# An antibody Fv against a ParE-like toxin domain

The target, a ParE-like toxin domain from a bacterial type II toxin-antitoxin system: MSEEQNEKKIEVYQTRRFAKALDKLSEALQAIVEDEIDTIVANPTIGEQKRGDLSFLRVHKFQLNNRLTLLGYSWVEDKLELYLLSVGPHENFYQQQKQHRKADLTLIG

The starting Fv, heavy and light variable domains: VH: QVQLQQSGAELVRPGTSVKISCKASGYTFTDFTIGWVKQRPGHGLEWIGDIKAKNGATNYNEKFKGKATLTADTSSSTAYMQLSSLTSEDSAVYFCATDGTTLYYWGQGTTLTVSS VL: DIQMTQSSSSFSVSLGDRTTITCKASEDVSRGLAWFQQKPGNAPRLLISGTKYKQTGVPSRFSGSGSGKDYTLSITSLQTEDVATYYCQQHKKIPATFGGGTKLEIK

The two are predicted to dock like this:
């Protein structure tokens, strides 16, 4: 218990579209997504880092209401900053992230 | 990126109506739920209601039913709030904001002064 | 309607100090709590929604916490640009409702 209390402090940010997606979920489903966020914060490299146009993006996969769900985030290790970008079903997920690429890169810096 | 541009200040007489506009840009208008907030000096912030730009569906704070009417025009990417039967209690700054009850982006505010 | 109460209407705080702003809801608003900053002449700015998740661009010195009916906004190492009025808001139930605001001033 005491050893974990001195771990590095990670700043967690969210985009508007992440917040909006989370707000649409029931309270029970929100809690599941928040548990997955805690998992990512405990190990920010757990999500698969993508390549090419989406190299800023890591994706963590989990089950939500019996459906494969993707949580897209960026991890900026040298600043200890985690950016929650999107959450949703696998269908069209990566096309949607490409559409938001410019805005996301601007926010991440 | 997202910008909400409101119409200018209004000076009006009691008993009249006024219509405040909120033009959205930098985002697809039909994806917005446009919320409206009243701020009087010393009275903080009050949520009036919202309107889904896609289909015109509204939610109102019961306190403002009969006072405020929300509409949206997708062809001009503009939401409107009409305030009727104005009294001095309606003098305030009115904001539009997205999205609905969680208000990420705000217009600049429209000052309404109701004076005899 | 859910009533939101901010017990202090104003604080005077020294630069560099830590301060907290509290917000109490009349019923459980878990996960549906937001914080806004408003400077004179400007619209409010969303800092935090979902109790603890910061909007991008919000300085690291801001954090949110709480559960149930009791919530806090924490500002470490207060800066001059943090002089503003801070509002809590619940967004769990319609109508969304705001606290009365807490004004921060520099000593």
């Amino acid at each position: 218990m005491s050893e974990e209390q001195n771990e590095k402090k990670i700043e967690v940010y969210q985009t508007r579209r992440f917040a909006k997606a989370l707000d649409k979920l029931s309270e029970a489903l929100q809690a599941i997504v928040e548990d997955e966020i805690d998992t990512i914060v405990a190990n920010p490299t757990i999500g698969e880092q993508k390549r090419g146009d989406l190299s800023f993006l890591r994706v963590h996969k989990f089950q939500l209401n019996n459906r494969l769900t993707l949580l897209g985030y960026s991890w900026v290790e040298d600043k200890l900053e985690l950016y929650l970008l999107s959450v949703g079903p696998h269908e069209n997920f990566y096309q949607q992230q490409k559409q938001h690429r410019k805005a996301d890169l601007t926010l991440i810096g | 990126q997202v910008q909400l541009q409101q119409s200018g200040a209004e000076l009006v007489r009691p008993g009249t109506s006024v219509k405040i506009s909120c033009k959205a840009s930098g985002y697809t208008f039909t994806d917005f739920t446009i919320g409206w907030v009243k701020q009087r000096p010393g009275h903080g912030l009050e949520w009036i209601g919202d309107i889904k730009a896609k289909n015109g569906a509204t939610n109102y704070n019961e306190k403002f039913k009969g006072k405020a009417t929300l509409t949206a025009d997708t062809s001009s990417s503009t939401a409107y709030m009409q305030l009727s039967s104005l009294t001095s209690e309606d003098s305030a700054v009115y904001f539009c904001a997205t999205d609905g009850t969680t208000l990420y982006y705000w217009g600049q505010g429209t000052t309404l002064t109701v004076s005899s | 309607d859910i009533q939101m109460t901010q017990s202090s209407s104003s604080f005077s705080v020294s630069l560099g100090d830590r301060t907290t702003i509290t917000c109490k809801a009349s019923e459980d608003v878990s996960r549906g709590l937001a914080w806004f900053q408003q400077k004179p002449g400007n619209a409010p700015r969303l800092l935090i929604s979902g109790t603890k998740y910061k909007q991008t661009g919000v300085p690291s010195r801001f954090s949110g916490s709480g559960s149930g009916k009791d919530y806090t906004l924490s500002i470490t190492s207060l800066q001059t640009e943090d002089v503003a009025t801070y509002y809590c808001q619940q967004h769990k139930k319609i109508p969304a409702t705001f606290g009365g605001g807490t004004k921060l001033e520099i000593k």

The site spanned a target strand around Glu11 to Gln14 and a helical surface running from basic Arg16 and Lys20 to acidic Asp23, Glu27 and Glu34. Binder residues carry H: or L: for heavy or light chain and are numbered sequentially along each, while target residues have no prefix.

Every structure and change in binding here was predicted, not measured. Each variant was built on and compared with the template, the best design up to that point.

## Around the edges of the site

The first variant had histidine in place of H:Tyr104, which lay against Arg16 and Ala19 and hydrogen-bonded to Asp23. Taken on its own, the mutation appeared binding-neutral in the prediction. Histidine kept only the Arg16 contact, suggesting that a smaller ring sufficed. The template stayed unchanged.

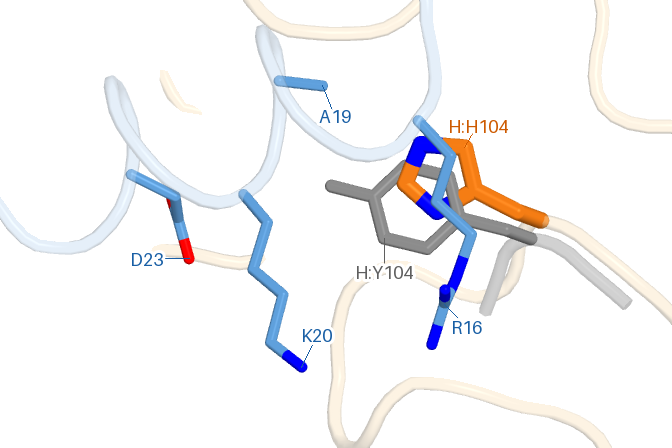
Histidine (orange) in place of H:Tyr104 (gray), with target residues Arg16, Ala19, Lys20 and Asp23 in blue. Only one of the repeated predictions is pictured each time, with dashes for its possible hydrogen bonds; the text goes by what most predictions agree on, which may be fewer bonds.

Next came tyrosine in place of H:Asp31, valine in place of L:Lys54 and glutamate in place of L:Gln55. The aspartate's backbone had bonded to Lys20, the lysine had paired with Glu11 and lain on Tyr13, and both light-chain residues had hydrogen-bonded to Gln14. This form was predicted to grip far less tightly and was dropped. No reliable pose emerged, so the cause remained unclear.

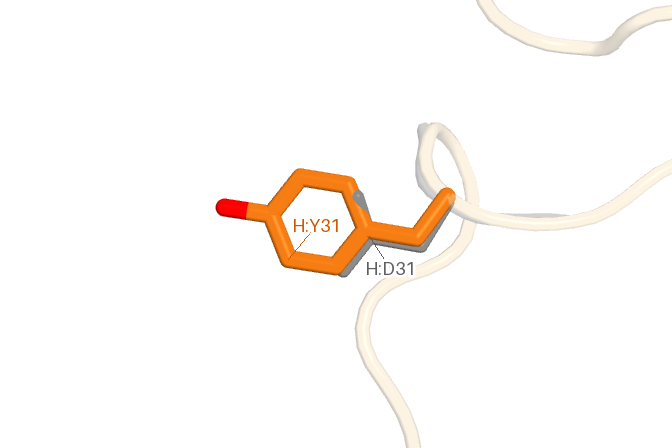
Tyrosine in place of H:Asp31, overlaid on the template's pose, with no target residue close enough to draw.

Another variant put threonine in place of L:Lys93, which had no lasting contact with the target. Predicted affinity stayed about level. Threonine did not engage the target either, which probably explained the indifference, and it was not kept.

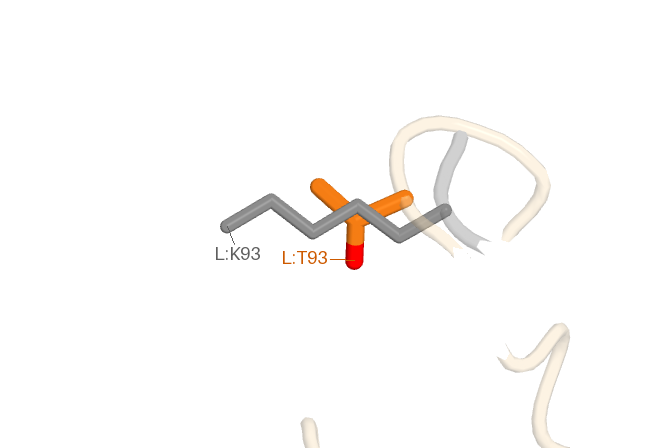
Threonine in place of L:Lys93, with no target residue within drawing range.

## The helical face

Glycine in place of L:Ser30, a hydrogen-bond partner of Glu27, came with tyrosine in place of L:His91, which only grazed Asp23. Given both, the binder was expected to bind better, and this became the template. Glycine made no stable contact, while tyrosine rested against Asp23 and hydrogen-bonded to it. Its longer reach offered a plausible explanation, though neither mutation was tested alone.

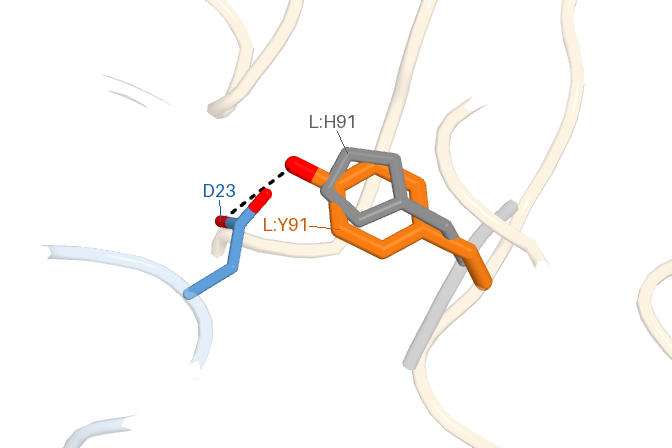
Tyrosine in place of L:His91, beside Asp23.

Glutamate was then tried in place of H:Leu103, which had no consistent target contact. What it produced was tighter predicted binding, and it joined the template. The glutamate only brushed Arg16 and Leu107, but the pose shifted. H:Thr101 and H:Thr102 gained backbone hydrogen bonds with Arg17 and Arg16 respectively, while H:Asp99 lost its salt bridge to Lys20. The benefit may have come from reseating CDR-H3, helped by negative charge near the arginines.

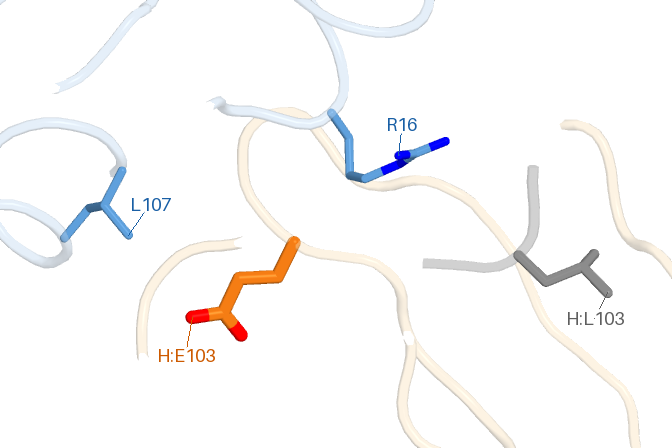
Glutamate in place of H:Leu103 near Arg16 and Leu107, with the earlier binder overlaid on the new pose.

Tryptophan in place of that lightly touching H:Glu103 was paired with serine in place of L:Arg31, which lay against Gln30 and formed a salt bridge with Glu34. The pair yielded a far looser binder in the model and was discarded. Serine still hydrogen-bonded to Glu34, but tryptophan found no lasting partner, and the pose moved, losing the new CDR-H3 backbone bonds. Losing either charge could have contributed.

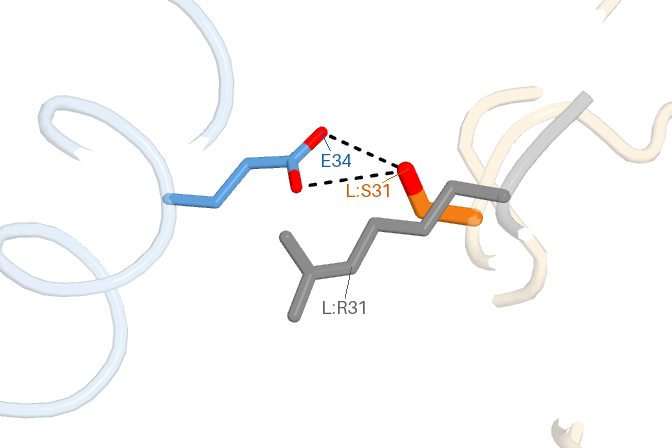
Serine in place of L:Arg31 near Glu34, with the earlier binder overlaid on the new pose.

The next mutation was asparagine in place of H:Thr101, which hydrogen-bonded to Arg17 and His100. It appeared neutral for predicted binding and was not adopted. Asparagine lay against His100 and made backbone bonds with Arg16 and Arg17, so the backbone may have mattered more than the exact polar side chain.

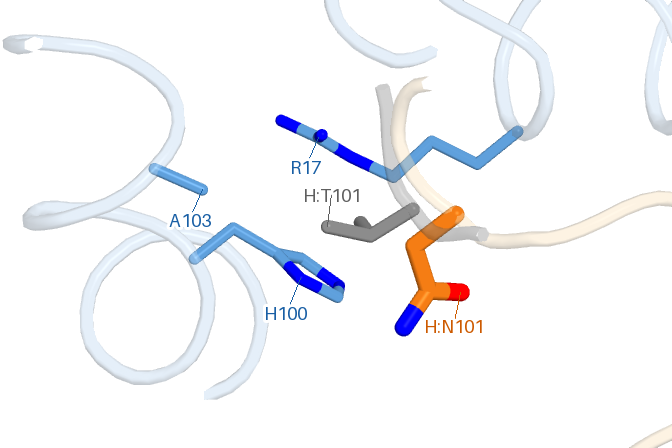
Asparagine in place of H:Thr101, with Arg17, His100 and Ala103.

Glycine in place of L:Arg31 removed the side chain that reached Gln30 and Glu34. This form gripped less tightly in the prediction and was set aside. Glycine had no steady contact, and L:Tyr53 and L:Gln55 lost hydrogen bonds to Gln14. The arginine probably supplied both charge complementarity and support for neighboring CDR-L2.

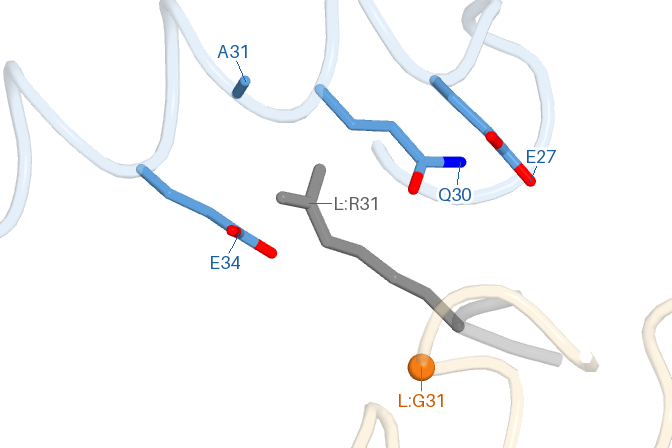
Glycine in place of L:Arg31, facing Glu27, Gln30, Ala31 and Glu34.

## CDR-L2 along the strand, and CDR-H3 beside it

Glutamate in place of L:Lys54 reversed the charge of a residue that paired with Glu11, lay on Tyr13 and shared a backbone bond with Gln14. Predicted affinity fell steeply, and the template stood. No pose could be trusted, but swapping a salt bridge for repulsion from Glu11 was a likely cause. The earlier valine variant had also lacked this positive charge.

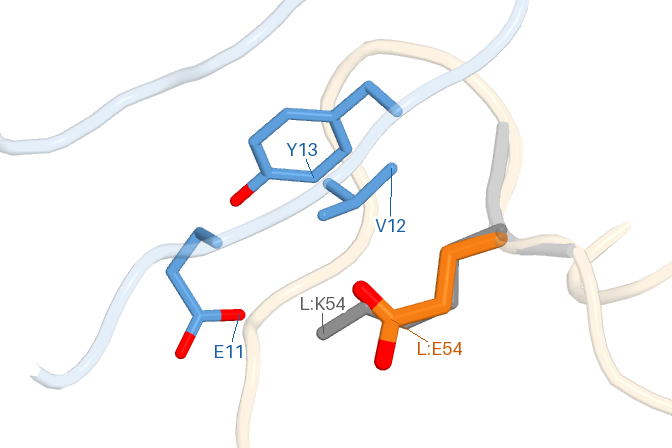
Glutamate in place of L:Lys54, overlaid on the template's pose beside Glu11, Val12 and Tyr13.

Methionine then went in place of both L:Gln55, hydrogen-bonded to Gln14 and Arg16, and L:Thr56, nestled against Tyr13, Tyr83 and Leu107. So equipped, the binder was expected to bind much as before, and neither was kept. L:Met55 lay on Thr15 and Arg16, while L:Met56 spread across Gln14, Thr15, Tyr83, Leu107 and Ile108. Added packing may simply have offset the lost hydrogen bonds.

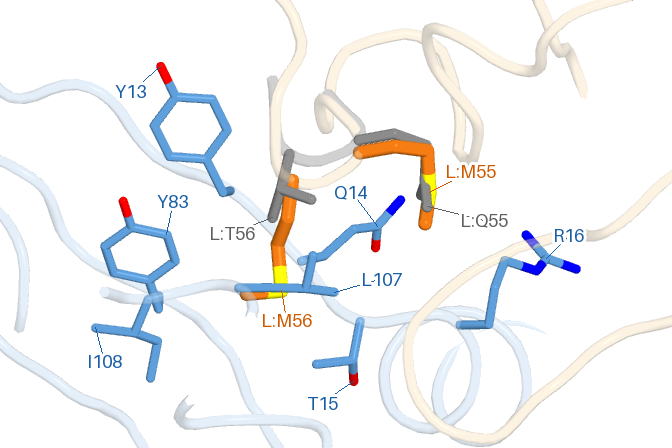
Methionines in place of L:Gln55 and L:Thr56, among Tyr13 to Arg16, Tyr83, Leu107 and Ile108.

The following variant had asparagine in place of H:Asp99, isoleucine in place of H:Thr102 and leucine in place of L:Gln55. The aspartate had formed a salt bridge with Arg16, the threonine had bonded to its backbone while touching Thr15, Ala103 and Leu107, and the glutamine had bonded to Gln14 and Arg16. The result was much weaker predicted binding, so the template remained. In a shifted pose, asparagine touched only Lys20, isoleucine grazed Asp23 and leucine leaned on Arg16. Together they seemed to have stripped Arg16 of polar partners.

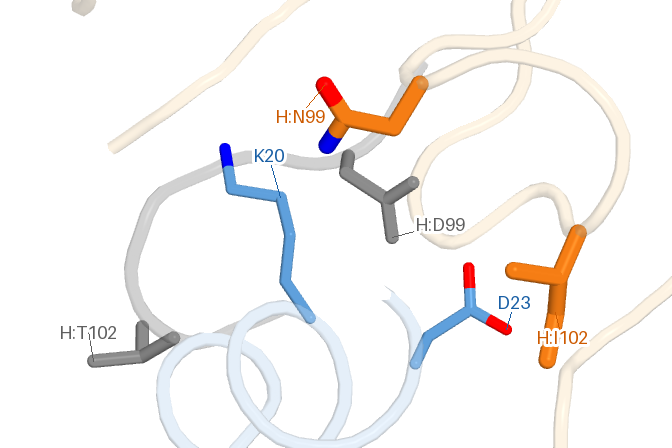
Asparagine in place of H:Asp99 and isoleucine in place of H:Thr102 near Lys20 and Asp23, with the earlier binder overlaid on the new pose.

Asparagine in place of L:Lys52, another salt-bridge partner of Glu34, accompanied lysine in place of L:Thr56 at the Tyr13, Tyr83 and Leu107 patch. These yielded a much looser modelled binder and were dropped. The new lysine kept that packing and added hydrogen bonds to Tyr83 and the Leu107 backbone, while asparagine lost touch with the target. The missing salt bridge, or a charge in a largely nonpolar patch, might have been responsible.

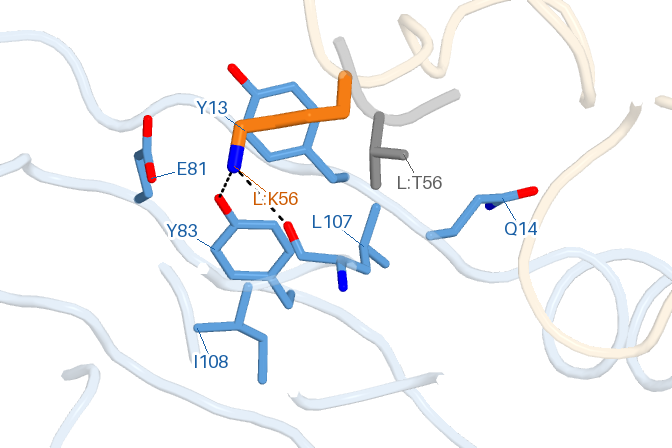
Lysine in place of L:Thr56, with Tyr13, Tyr83 and Leu107 among its neighbors.

Serine in place of H:Thr33, which had no regular contact, came with aspartate in place of H:Thr101, bonded to Arg17 and His100, and glutamate in place of H:Tyr104, resting on Arg16. Together they appeared binding-neutral in the model and were not retained. Serine stayed clear, aspartate formed a salt bridge with Arg17, and glutamate only skimmed Arg16. The new ion pair may have balanced the lost ring packing.

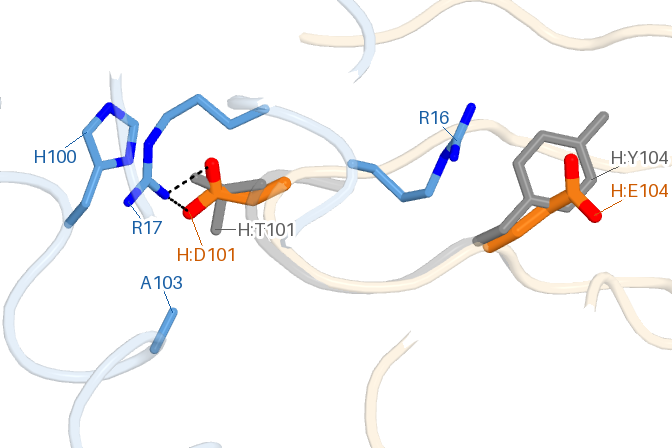
Aspartate in place of H:Thr101 and glutamate in place of H:Tyr104, with Arg16, Arg17 and His100.

Another combination put arginine in place of H:Thr102, histidine in place of L:Arg31 and tryptophan in place of L:Thr56. The threonines had approached Leu107 from their respective loops, and the arginine had held Gln30 and Glu34. This form was computed to grip far less tightly and was abandoned. The new arginine kept the backbone bond to Arg16, but histidine lost Glu34, and tryptophan engaged only Leu107. The broken salt bridge echoed the glycine result, though the bulkier residues may also have fitted poorly.

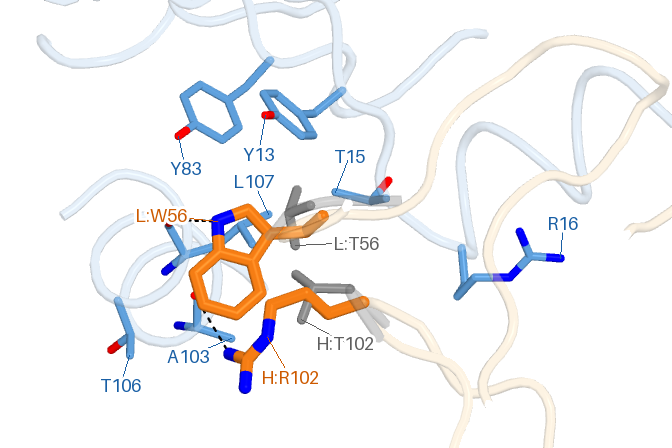
Arginine in place of H:Thr102 and tryptophan in place of L:Thr56, near Tyr13, Arg16, Tyr83, Ala103 and Leu107.

## Side chains facing Ile37, Asp23 and Tyr13

Aspartate in place of L:Tyr53, which touched Gln14, Glu34 and Ile37, was combined with phenylalanine in place of L:Tyr91, the hydrogen-bond partner of Asp23. Expected affinity dropped sharply, and both were left behind. Without a dependable pose, the suspects were lost aromatic packing, an acid beside Glu34 and the missing hydroxyl at Asp23.

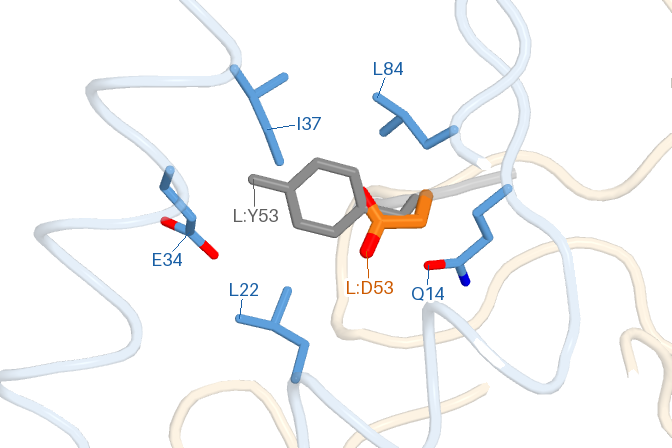
Aspartate in place of L:Tyr53, overlaid on the template's pose near Gln14, Glu34, Ile37 and Leu84.

Proline in place of L:Thr56, which touched Tyr13, Tyr83 and Leu107, came with histidine in place of H:Tyr104 on Arg16 and threonine in place of the unengaged L:Lys93. With these, the binder was predicted to bind better, and it became the template. Proline lay against Tyr13 and Leu107, histidine stayed on Arg16, and threonine remained unengaged. Hydrogen bonds to Gln14 were lost, so contacts alone did not explain the gain. Proline may have stiffened the loop, but it was never isolated, and the other mutations had been neutral only in the starting design.

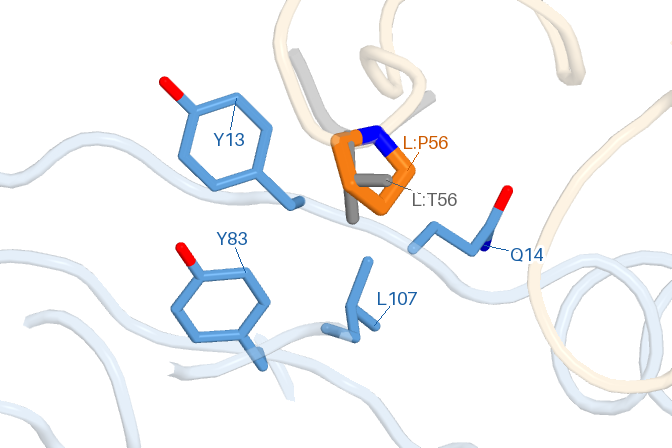
Proline in place of L:Thr56, with Tyr13, Gln14, Tyr83 and Leu107.

## What the target wants

That variant was the best overall, predicted to bind far better than the start, with a confidently modelled interface. It carried H:Glu103, H:His104, L:Gly30, L:Pro56, L:Tyr91 and L:Thr93.

Its sequence: VH: QVQLQQSGAELVRPGTSVKISCKASGYTFTDFTIGWVKQRPGHGLEWIGDIKAKNGATNYNEKFKGKATLTADTSSSTAYMQLSSLTSEDSAVYFCATDGTTEHYWGQGTTLTVSS VL: DIQMTQSSSSFSVSLGDRTTITCKASEDVGRGLAWFQQKPGNAPRLLISGTKYKQPGVPSRFSGSGSGKDYTLSITSLQTEDVATYYCQQYKTIPATFGGGTKLEIK

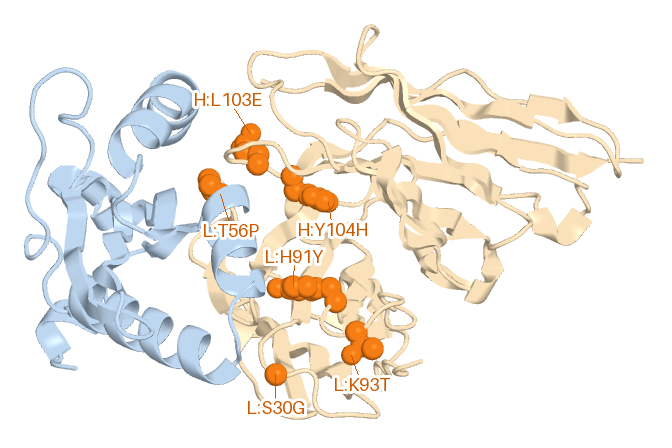
The final complex, with the target in pale blue, the binder in pale orange and mutated side chains as orange spheres.

The predictions favored positive charge opposite the target's acids, most clearly L:Lys54 at Glu11 and L:Arg31 at Glu34. Near Arg16 and Arg17 they favored an acidic CDR-H3, with H:Glu103, the H:Asp99 salt bridge, and backbone bonds from H:Thr101 and H:Thr102. With support only from combined mutations, they also favored L:Tyr53 against Ile37, L:Tyr91 against Asp23, and compact, nonpolar L:Pro56 between Tyr13 and Leu107.

Positions H:101, H:104 and L:93 tolerated the substitutions tried. The predictions argued against an acid at L:54 or losing the arginine at L:31 and, less certainly, against neutralizing H:Asp99 or placing lysine or tryptophan at L:56.